A binder for the bacterial ribonuclease VapC faced a chemically mixed site, where aromatic side chains lay among acidic and basic groups. Covering the rings meant shedding water without leaving the neighboring charges unpaired. All structures were predicted, and every effect on binding described here came from calculation rather than experiment.

Target sequence: MIGLDTNVLARYYVADTADAESARQREAARRLIDSGAPLAVSKTALLELEWVMRGYYEFDPGRILRALRHLLALPYVEIEDRAAVEAALSHYESGLDFADAMHHAAYRQCRAMATFDDRRFARRAKRMGLTPPVVQPT

Starting minibinder: SSSLLRPTPQAARNARRLQRKFLRLVDAAGGETDIEVILRRNAGKYTAREKQLFRIFFRQYQKGFSFP

Computed backbone of the complex, before any changes:
């Protein structure tokens, strides 16, 4: 089983071949990911990938979501904590920040998630009816 | 098969500008291996978005990879 770093995922999904090296890397990433070999993707790689796609390449969330769902749909790719990641993608589709969605989904078995982010994240989580509830420490 | 994403021309230009900023930052850092030390030495020069991308880039750079 081969673990995929953020840079391999970025080369696979982003068509930005500024030079010969990036073009070679993109082709190598395509060969690996399309090979049918057993692959693994961590939650931290997904977090970094979304950040790079949104912050560096300036893709909108809808396009990023389609790429992430494509990755999860590959039959030979094992996703760390797949159920939590799938829940996070649903919340991301509803407009939640991806890191917030990923962290919240990781705490799905807790009675609450505590955060100081009471104006953006906590308010949105309450409006969406998310479980567990998001609370502010007092 | 692939869910390919192509940046707009403006996004590609912005990305190249940020990549150059990152490479200059690392070059000036004189071999420092702790990105938080580097960012602290350059406090006030970069936005929160830029700093977060630089953290991701630095981890990759220490492995011999640069985002285009």
């Amino acid at each position: 089983m081969i673990g995929l770093d953020t840079n391999v995922l970025a080369r696979y999904y982003v068509a930005d071949t500024a030079d010969a090296e990036s073009a070679r890397q993109r082709e190598a990433a395509r060969r690996l990911i399309d090979s049918g070999a057993p692959l693994a993707v961590s939650k931290t790689a997904l977090l970094e990938l979304e950040w790079v796609m949104r912050g560096y390449y300036e893709f909108d969330p809808g396009r990023i979501l389609r790429a992430l769902r494509h990755l999860l749909a590959l039959p030979y790719v094992e996703i760390e904590d797949r159920a939590a990641v799938e829940a996070a993608l649903s919340h991301y589709e509803s407009g939640l920040d991806f890191a917030d969605a990923m962290h919240h989904a990781a705490y799905r078995q807790c009675r609450a998630m505590a955060t100081f982010d009471d104006r953006r994240f906590a308010r949105r989580a309450k409006r969406m009816g998310l479980t567990p509830p998001v609370v502010q420490p007092t | 098969s692939s869910s390919l994403l192509r940046p707009t021309p403006q996004a590609a230009r912005n990305a190249r500008r940020l990549q150059r900023k990152f490479l200059r930052l690392v070059d000036a850092a004189g071999g420092e291996t702790d990105i938080e030390v580097i960012l602290r030495r350059n406090a006030g020069k970069y936005t929160a978005r830029e700093k977060q991308l630089f953290r991701i880039f630095f981890r990759q750079y220490q492995k011999g990879f640069s985002f285009p």

Mutations were made only in the binder, each set on the running best.

## Candidate 1

A12L and K51E changed positions in helices 1 and 3 that had no steady target contact. The candidate outperformed the start in silico and became the running best. L12 packed against target D16, while E51 stayed clear. The added packing plausibly helped, although the charge reversal could have acted indirectly.

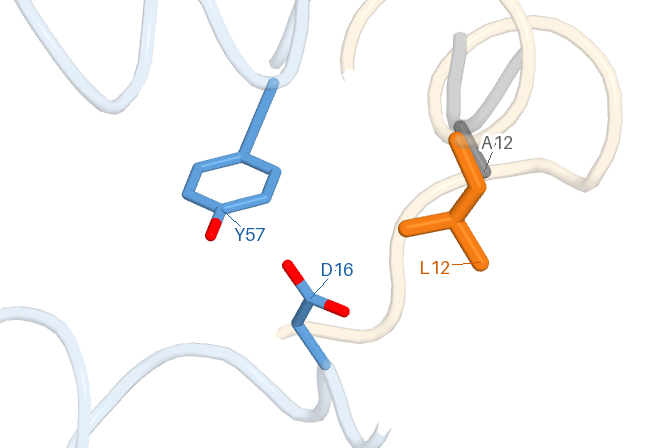
A12L near target D16 and Y57, with the old side chain gray, the new one orange and target residues blue. Dashes in these pictures mark polar contacts in a single prediction; the text follows the consensus of the predictions, so the two can differ.

## Candidate 2

A11N and F57E replaced an alanine resting on target E58 and a ring lying against target Y56. The calculation strongly disfavored the pair. No reliable pose emerged, leaving the cause uncertain, though a carboxylate would be a poor substitute for aromatic packing.

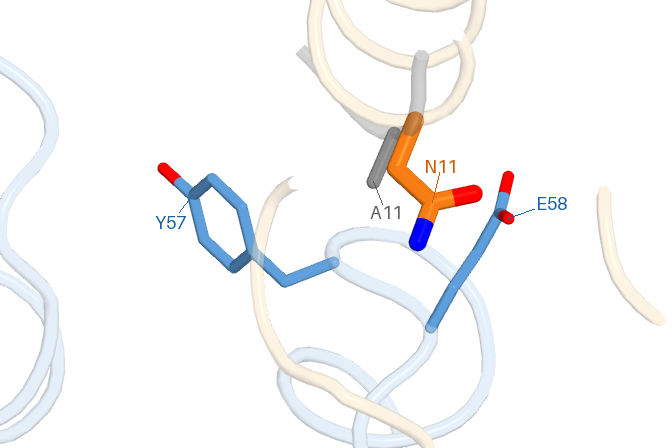
A11N near target Y57 and E58, with the variant laid onto the earlier design's pose.

## Candidate 3

R59I removed an arginine paired with target D5 and E48. In the C-terminal loop, F65W enlarged a ring grazing target N7, and F67T replaced one touching target N7, A10, R11 and V52. This candidate underperformed badly in silico. W65 packed on target N7 and R11, and T67 hydrogen-bonded to R11, but these contacts apparently could not repay the lost salt bridges and F67 packing.

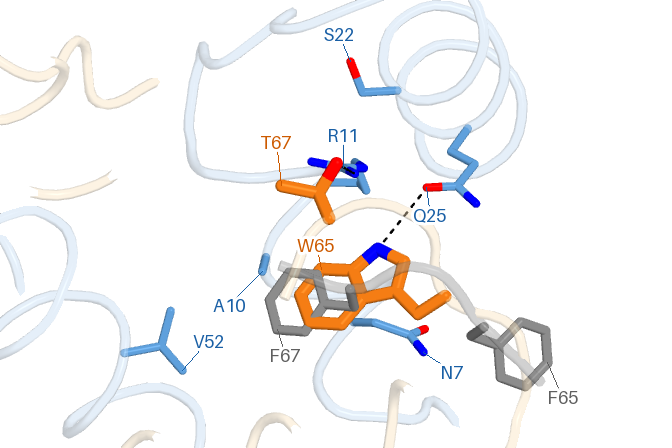
F67T and F65W among target N7, A10, R11 and V52.

## Candidate 4

L53V shortened a helix 3 residue covering target W51, G55 and Y56. It came with F57L, beside target Y56, and F67E, at the ring spanning target N7, A10, R11 and V52. The set was disfavored by the calculation. L57 still met target Y56, but V53 fell short of W51. E67 paired with target R11 yet approached the like-charged D16, probably a poor trade for nonpolar contact.

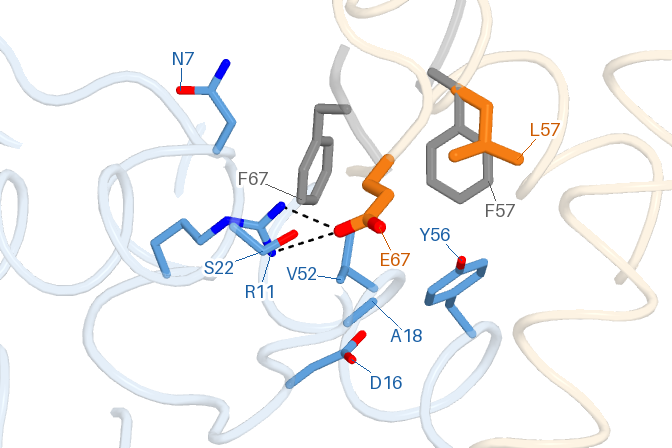
F67E and F57L with target R11, D16, V52 and Y56.

## Candidate 5

L5Y altered an N-terminal loop residue that packed on target M53, F59 and R63 and shared backbone hydrogen bonds with Y13 and A15. R6W changed its neighbor on target A15, and R49M removed an arginine touching target W51 and bonding to the G55 backbone. In silico, the result underperformed by a wide margin. Y5 kept its backbone bonds but left target M53 and R63 for Y13 and A67, while W6 found no new partner. M49, lacking a side-chain donor, lost the G55 bond, another likely cost.

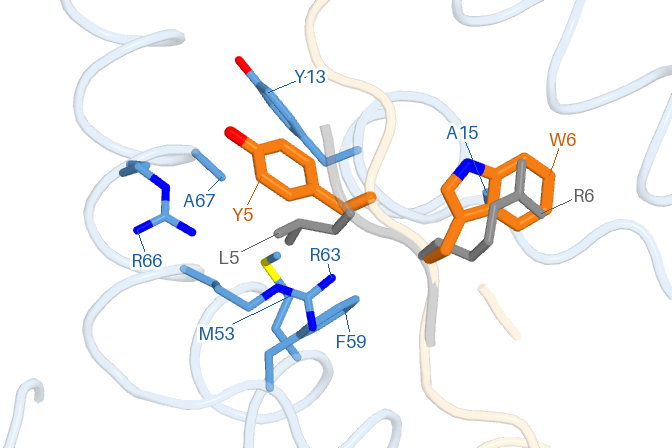
L5Y and R6W near target Y13, A15, M53 and F59.

## Candidate 6

S2P changed a residue with no steady contact, and S3D one that brushed target Y13. The calculation rated the candidate about level with the running best, which was retained. P2 packed on target Y12, Y13 and H70, and D3 only grazed Y13 and R66, suggesting that contacts at this tip counted for little.

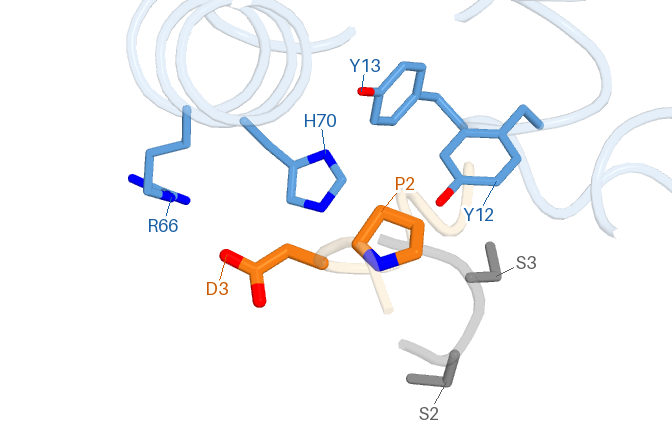
S3D and S2P near target Y12, Y13, R66 and H70, with the old binder laid onto the new pose.

## Candidate 7

P7A trimmed a proline set against target V14, Y57 and F59. I56M replaced a residue on target E48, W51 and V52, and Q60R one hydrogen-bonded to target D5 and N7. The calculation weighed heavily against the combination. A7 reached only target F59, and M56 missed V52. R60 paired with target D5 and E48 as binder R59 lost both, so the arginines seemed to compete for the same acids.

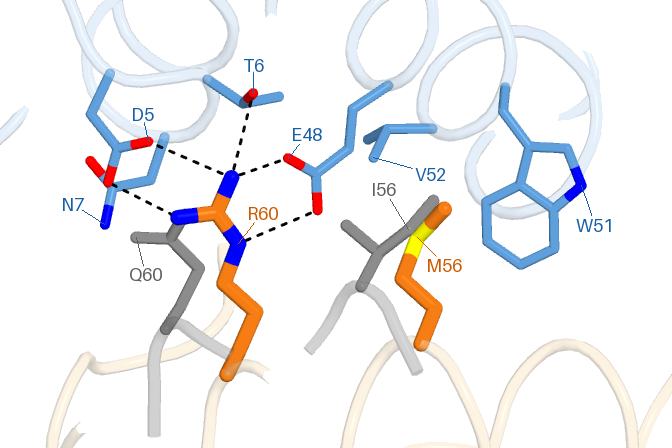
Q60R and I56M beside target D5, N7, E48 and W51.

## Candidate 8

L5W, L18I and L53F exchanged three leucines: the first on target M53, F59 and R63, the second on Y56, and the third on W51, G55 and Y56. The candidate greatly underperformed in silico. I18 and F53 kept their partners, and W5 spread further but lost the backbone bond to target Y13. Binder R49 and I56 also shed contacts, so the bulkier rings may have disturbed the fit.

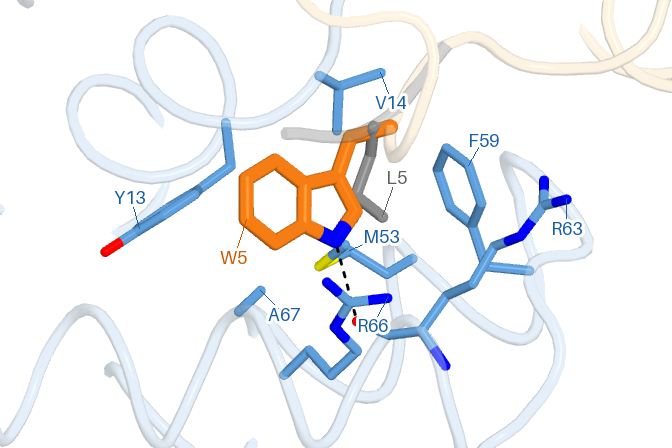
L5W among target Y13, M53, F59, R63 and A67.

## Candidate 9

L12Y enlarged the residue on target D16, R59E reversed the charge facing target D5 and E48, and Q60R replaced the amide bonded to D5 and N7. These mutations were sharply disfavored by the calculation. The pose could not be predicted confidently, though repulsion between E59 and the target's acids was a plausible contributor.

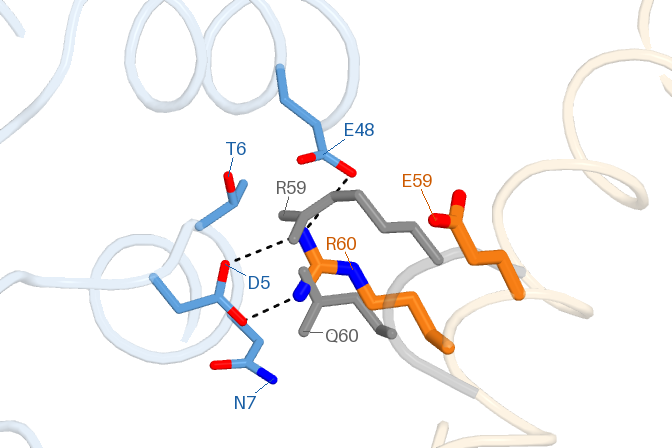
Q60R and R59E near target D5, N7 and E48.

## Candidate 10

R6S and I56V shortened residues lying on target A15 and on target E48, W51 and V52, respectively. The pair underperformed in silico. S6 made only glancing contacts, V56 no longer reached target V52, and binder R49 slipped off target W51. Thinner packing probably explained the decline.

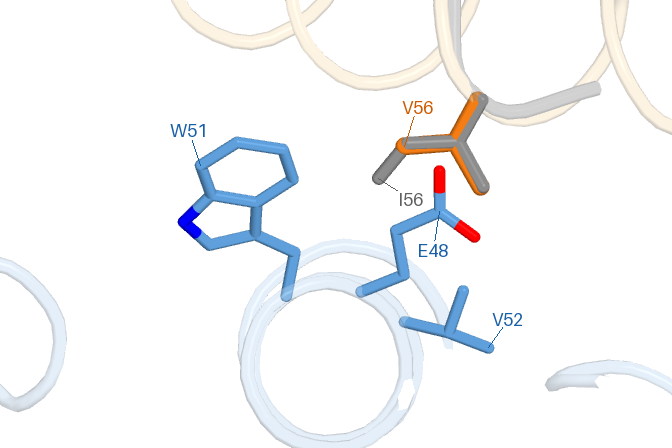
I56V against target E48, W51 and V52.

## Candidate 11

N14H changed a helix 1 residue hydrogen-bonded to target E58. S66Y enlarged one skimming target R11 and E21, and F67L removed the ring on target N7, A10, R11 and V52. The calculation disfavored this candidate markedly. H14 bonded to the target Y56 backbone instead of E58, while Y66 and L67 scarcely met the target. The vacated F67 site was one likely cost.

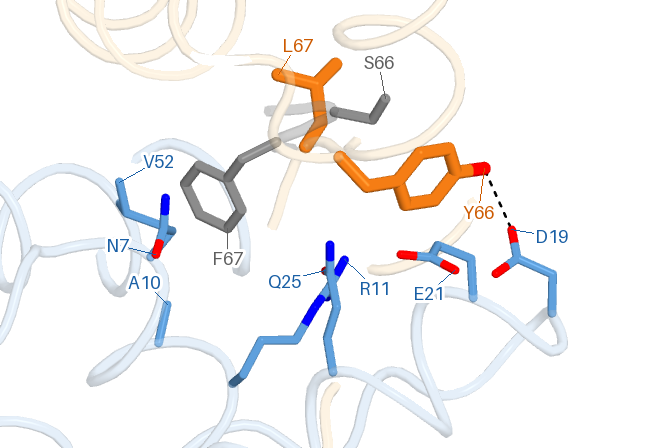
F67L and S66Y near target N7, A10, R11 and V52.

## Candidate 12

L4G, L18I and L53A replaced leucines on target Y13, on Y56, and on W51, G55 and Y56, respectively. A large underperformance followed in silico. G4 hardly engaged the target, I18 had no steady contact, and A53 kept only target W51. Uncovering the target's tyrosines presumably forfeited hydrophobic burial.

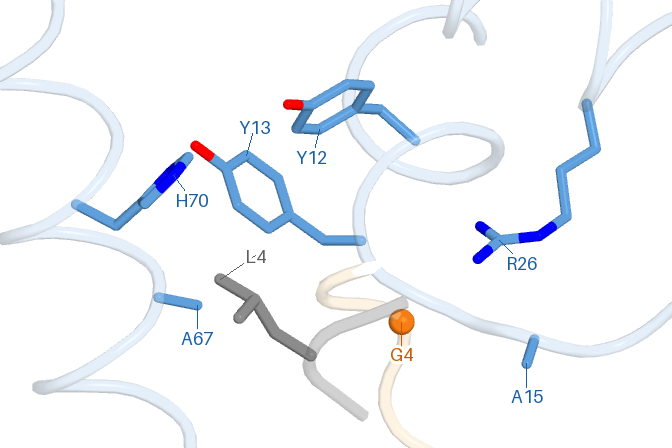
L4G near target Y12, Y13, A15 and R26.

## Candidate 13

A15K and L18F enlarged two helix 1 residues packed on target Y56, the alanine also bonding to it through the backbone. The calculation favored the running best over this candidate. Both still touched target Y56, and K15 reached Y57 and paired with D16. However, binder L12 and R16 lost their contacts with target D16, so the lysine may merely have displaced existing partners.

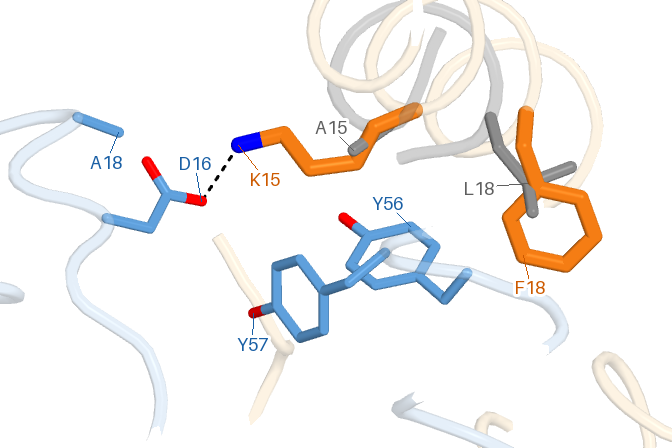
A15K and L18F beside target D16, Y56 and Y57.

## Candidate 14

L5Y and F67L were combined, altering the leucine on target M53, F59 and R63 and the ring on target N7, A10, R11 and V52. This design underperformed in silico. Y5 gained hydrogen bonds to the backbone of target R63 and A67, but lost F59 packing and the backbone bond to Y13. L67 made no steady contact, suggesting that leucine could not fill the ring's place.

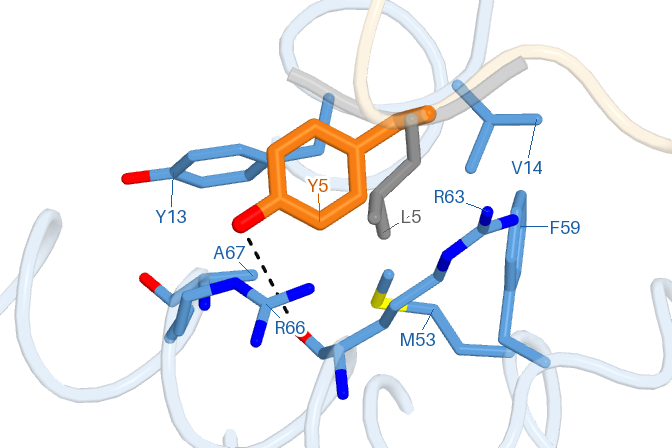
L5Y among target Y13, M53, F59, R63 and A67.

## Candidate 15

L4A and F57Q removed nonpolar side chains from target Y13 and Y56, and Q60K replaced the amide bonded to target D5 and N7. The calculation strongly disfavored the trio. A4 made only faint contact, Q57 hydrogen-bonded to target Y56, and K60 paired with D5 and E48. These polar gains evidently did not offset the lost packing and N7 bond.

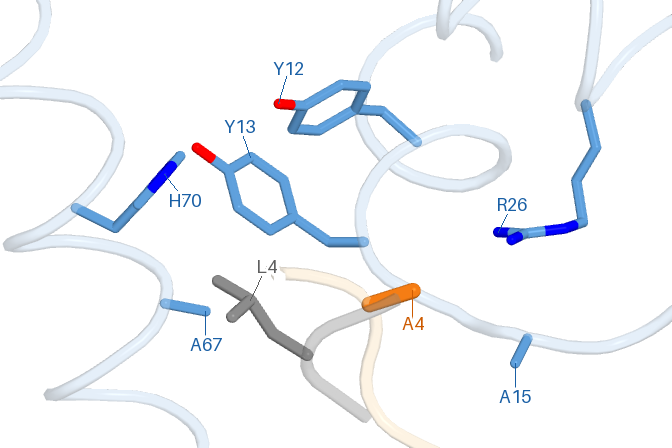
L4A near target Y12, Y13, A15 and R26.

## Candidate 16

L18Q and Q52F changed residues packed on target Y56 and W51, respectively. In silico, the candidate underperformed severely. Q18 lost steady contact, F52 merely brushed target W51 and G55, and binder L53 withdrew from W51. Both target rings thus seemed less well covered.

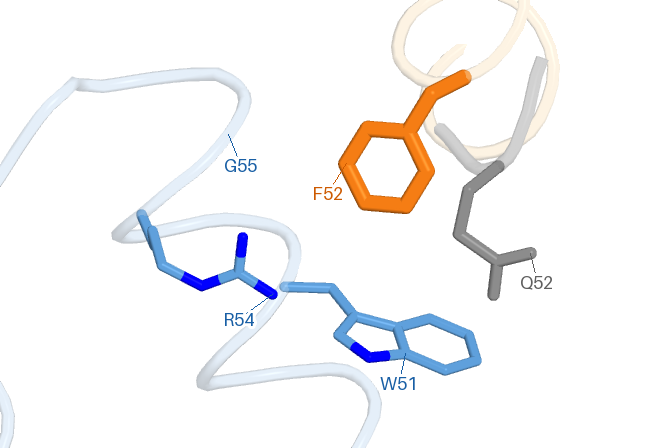
Q52F beside target W51, R54 and G55.

## Candidate 17

S2P changed a residue without steady contact, Q19Y enlarged one grazing target Y56, and K63Q removed a salt bridge to target D5. The calculation favored this candidate, making it the running best. Y19 packed on target Y56, as did binder F67, while P2 stayed free and Q63 only skimmed D5. Fuller enclosure of Y56 was the likeliest benefit, although no variant isolated it.

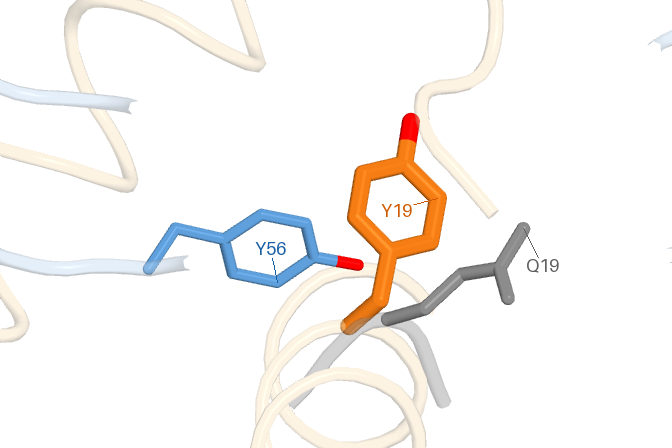
Q19Y beside target Y56.

## What the predictions favored

The overall best, candidate 17, carried S2P, A12L, Q19Y, K51E and K63Q and far outperformed the start in silico, with a confidently modelled interface.

Final sequence: SPSLLRPTPQALRNARRLYRKFLRLVDAAGGETDIEVILRRNAGKYTAREEQLFRIFFRQYQQGFSFP

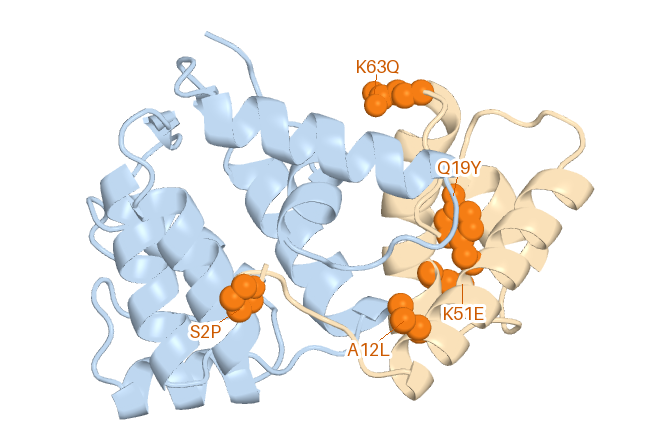
The final complex, with the target pale blue, the binder pale orange and side chains that differ from the start as orange spheres.

Because mutations always came in groups, preferences at single positions remained inferences. The predictions favored enclosing target Y56 with binder A15, L18, Y19, L53, F57 and F67, and covering target W51 with R49, Q52, L53 and I56. In the N-terminal loop they favored leucines at 4 and 5 and proline at 7, with L5 pairing its backbone to target Y13 and A15.

Among polar contacts, they favored R59 facing target D5 and E48, a neutral Q60 bonding to D5 and N7, and N14 bonding to target E58. Beside target D16, they favored binder L12 and R16, whereas the K63 salt bridge appeared dispensable.

The calculation disfavored candidates that shrank the packing side chains, put larger rings at position 5 or removed the ring at 67. It also disfavored those that placed an acid near the target's acids, or added a positive charge where the binder already supplied one.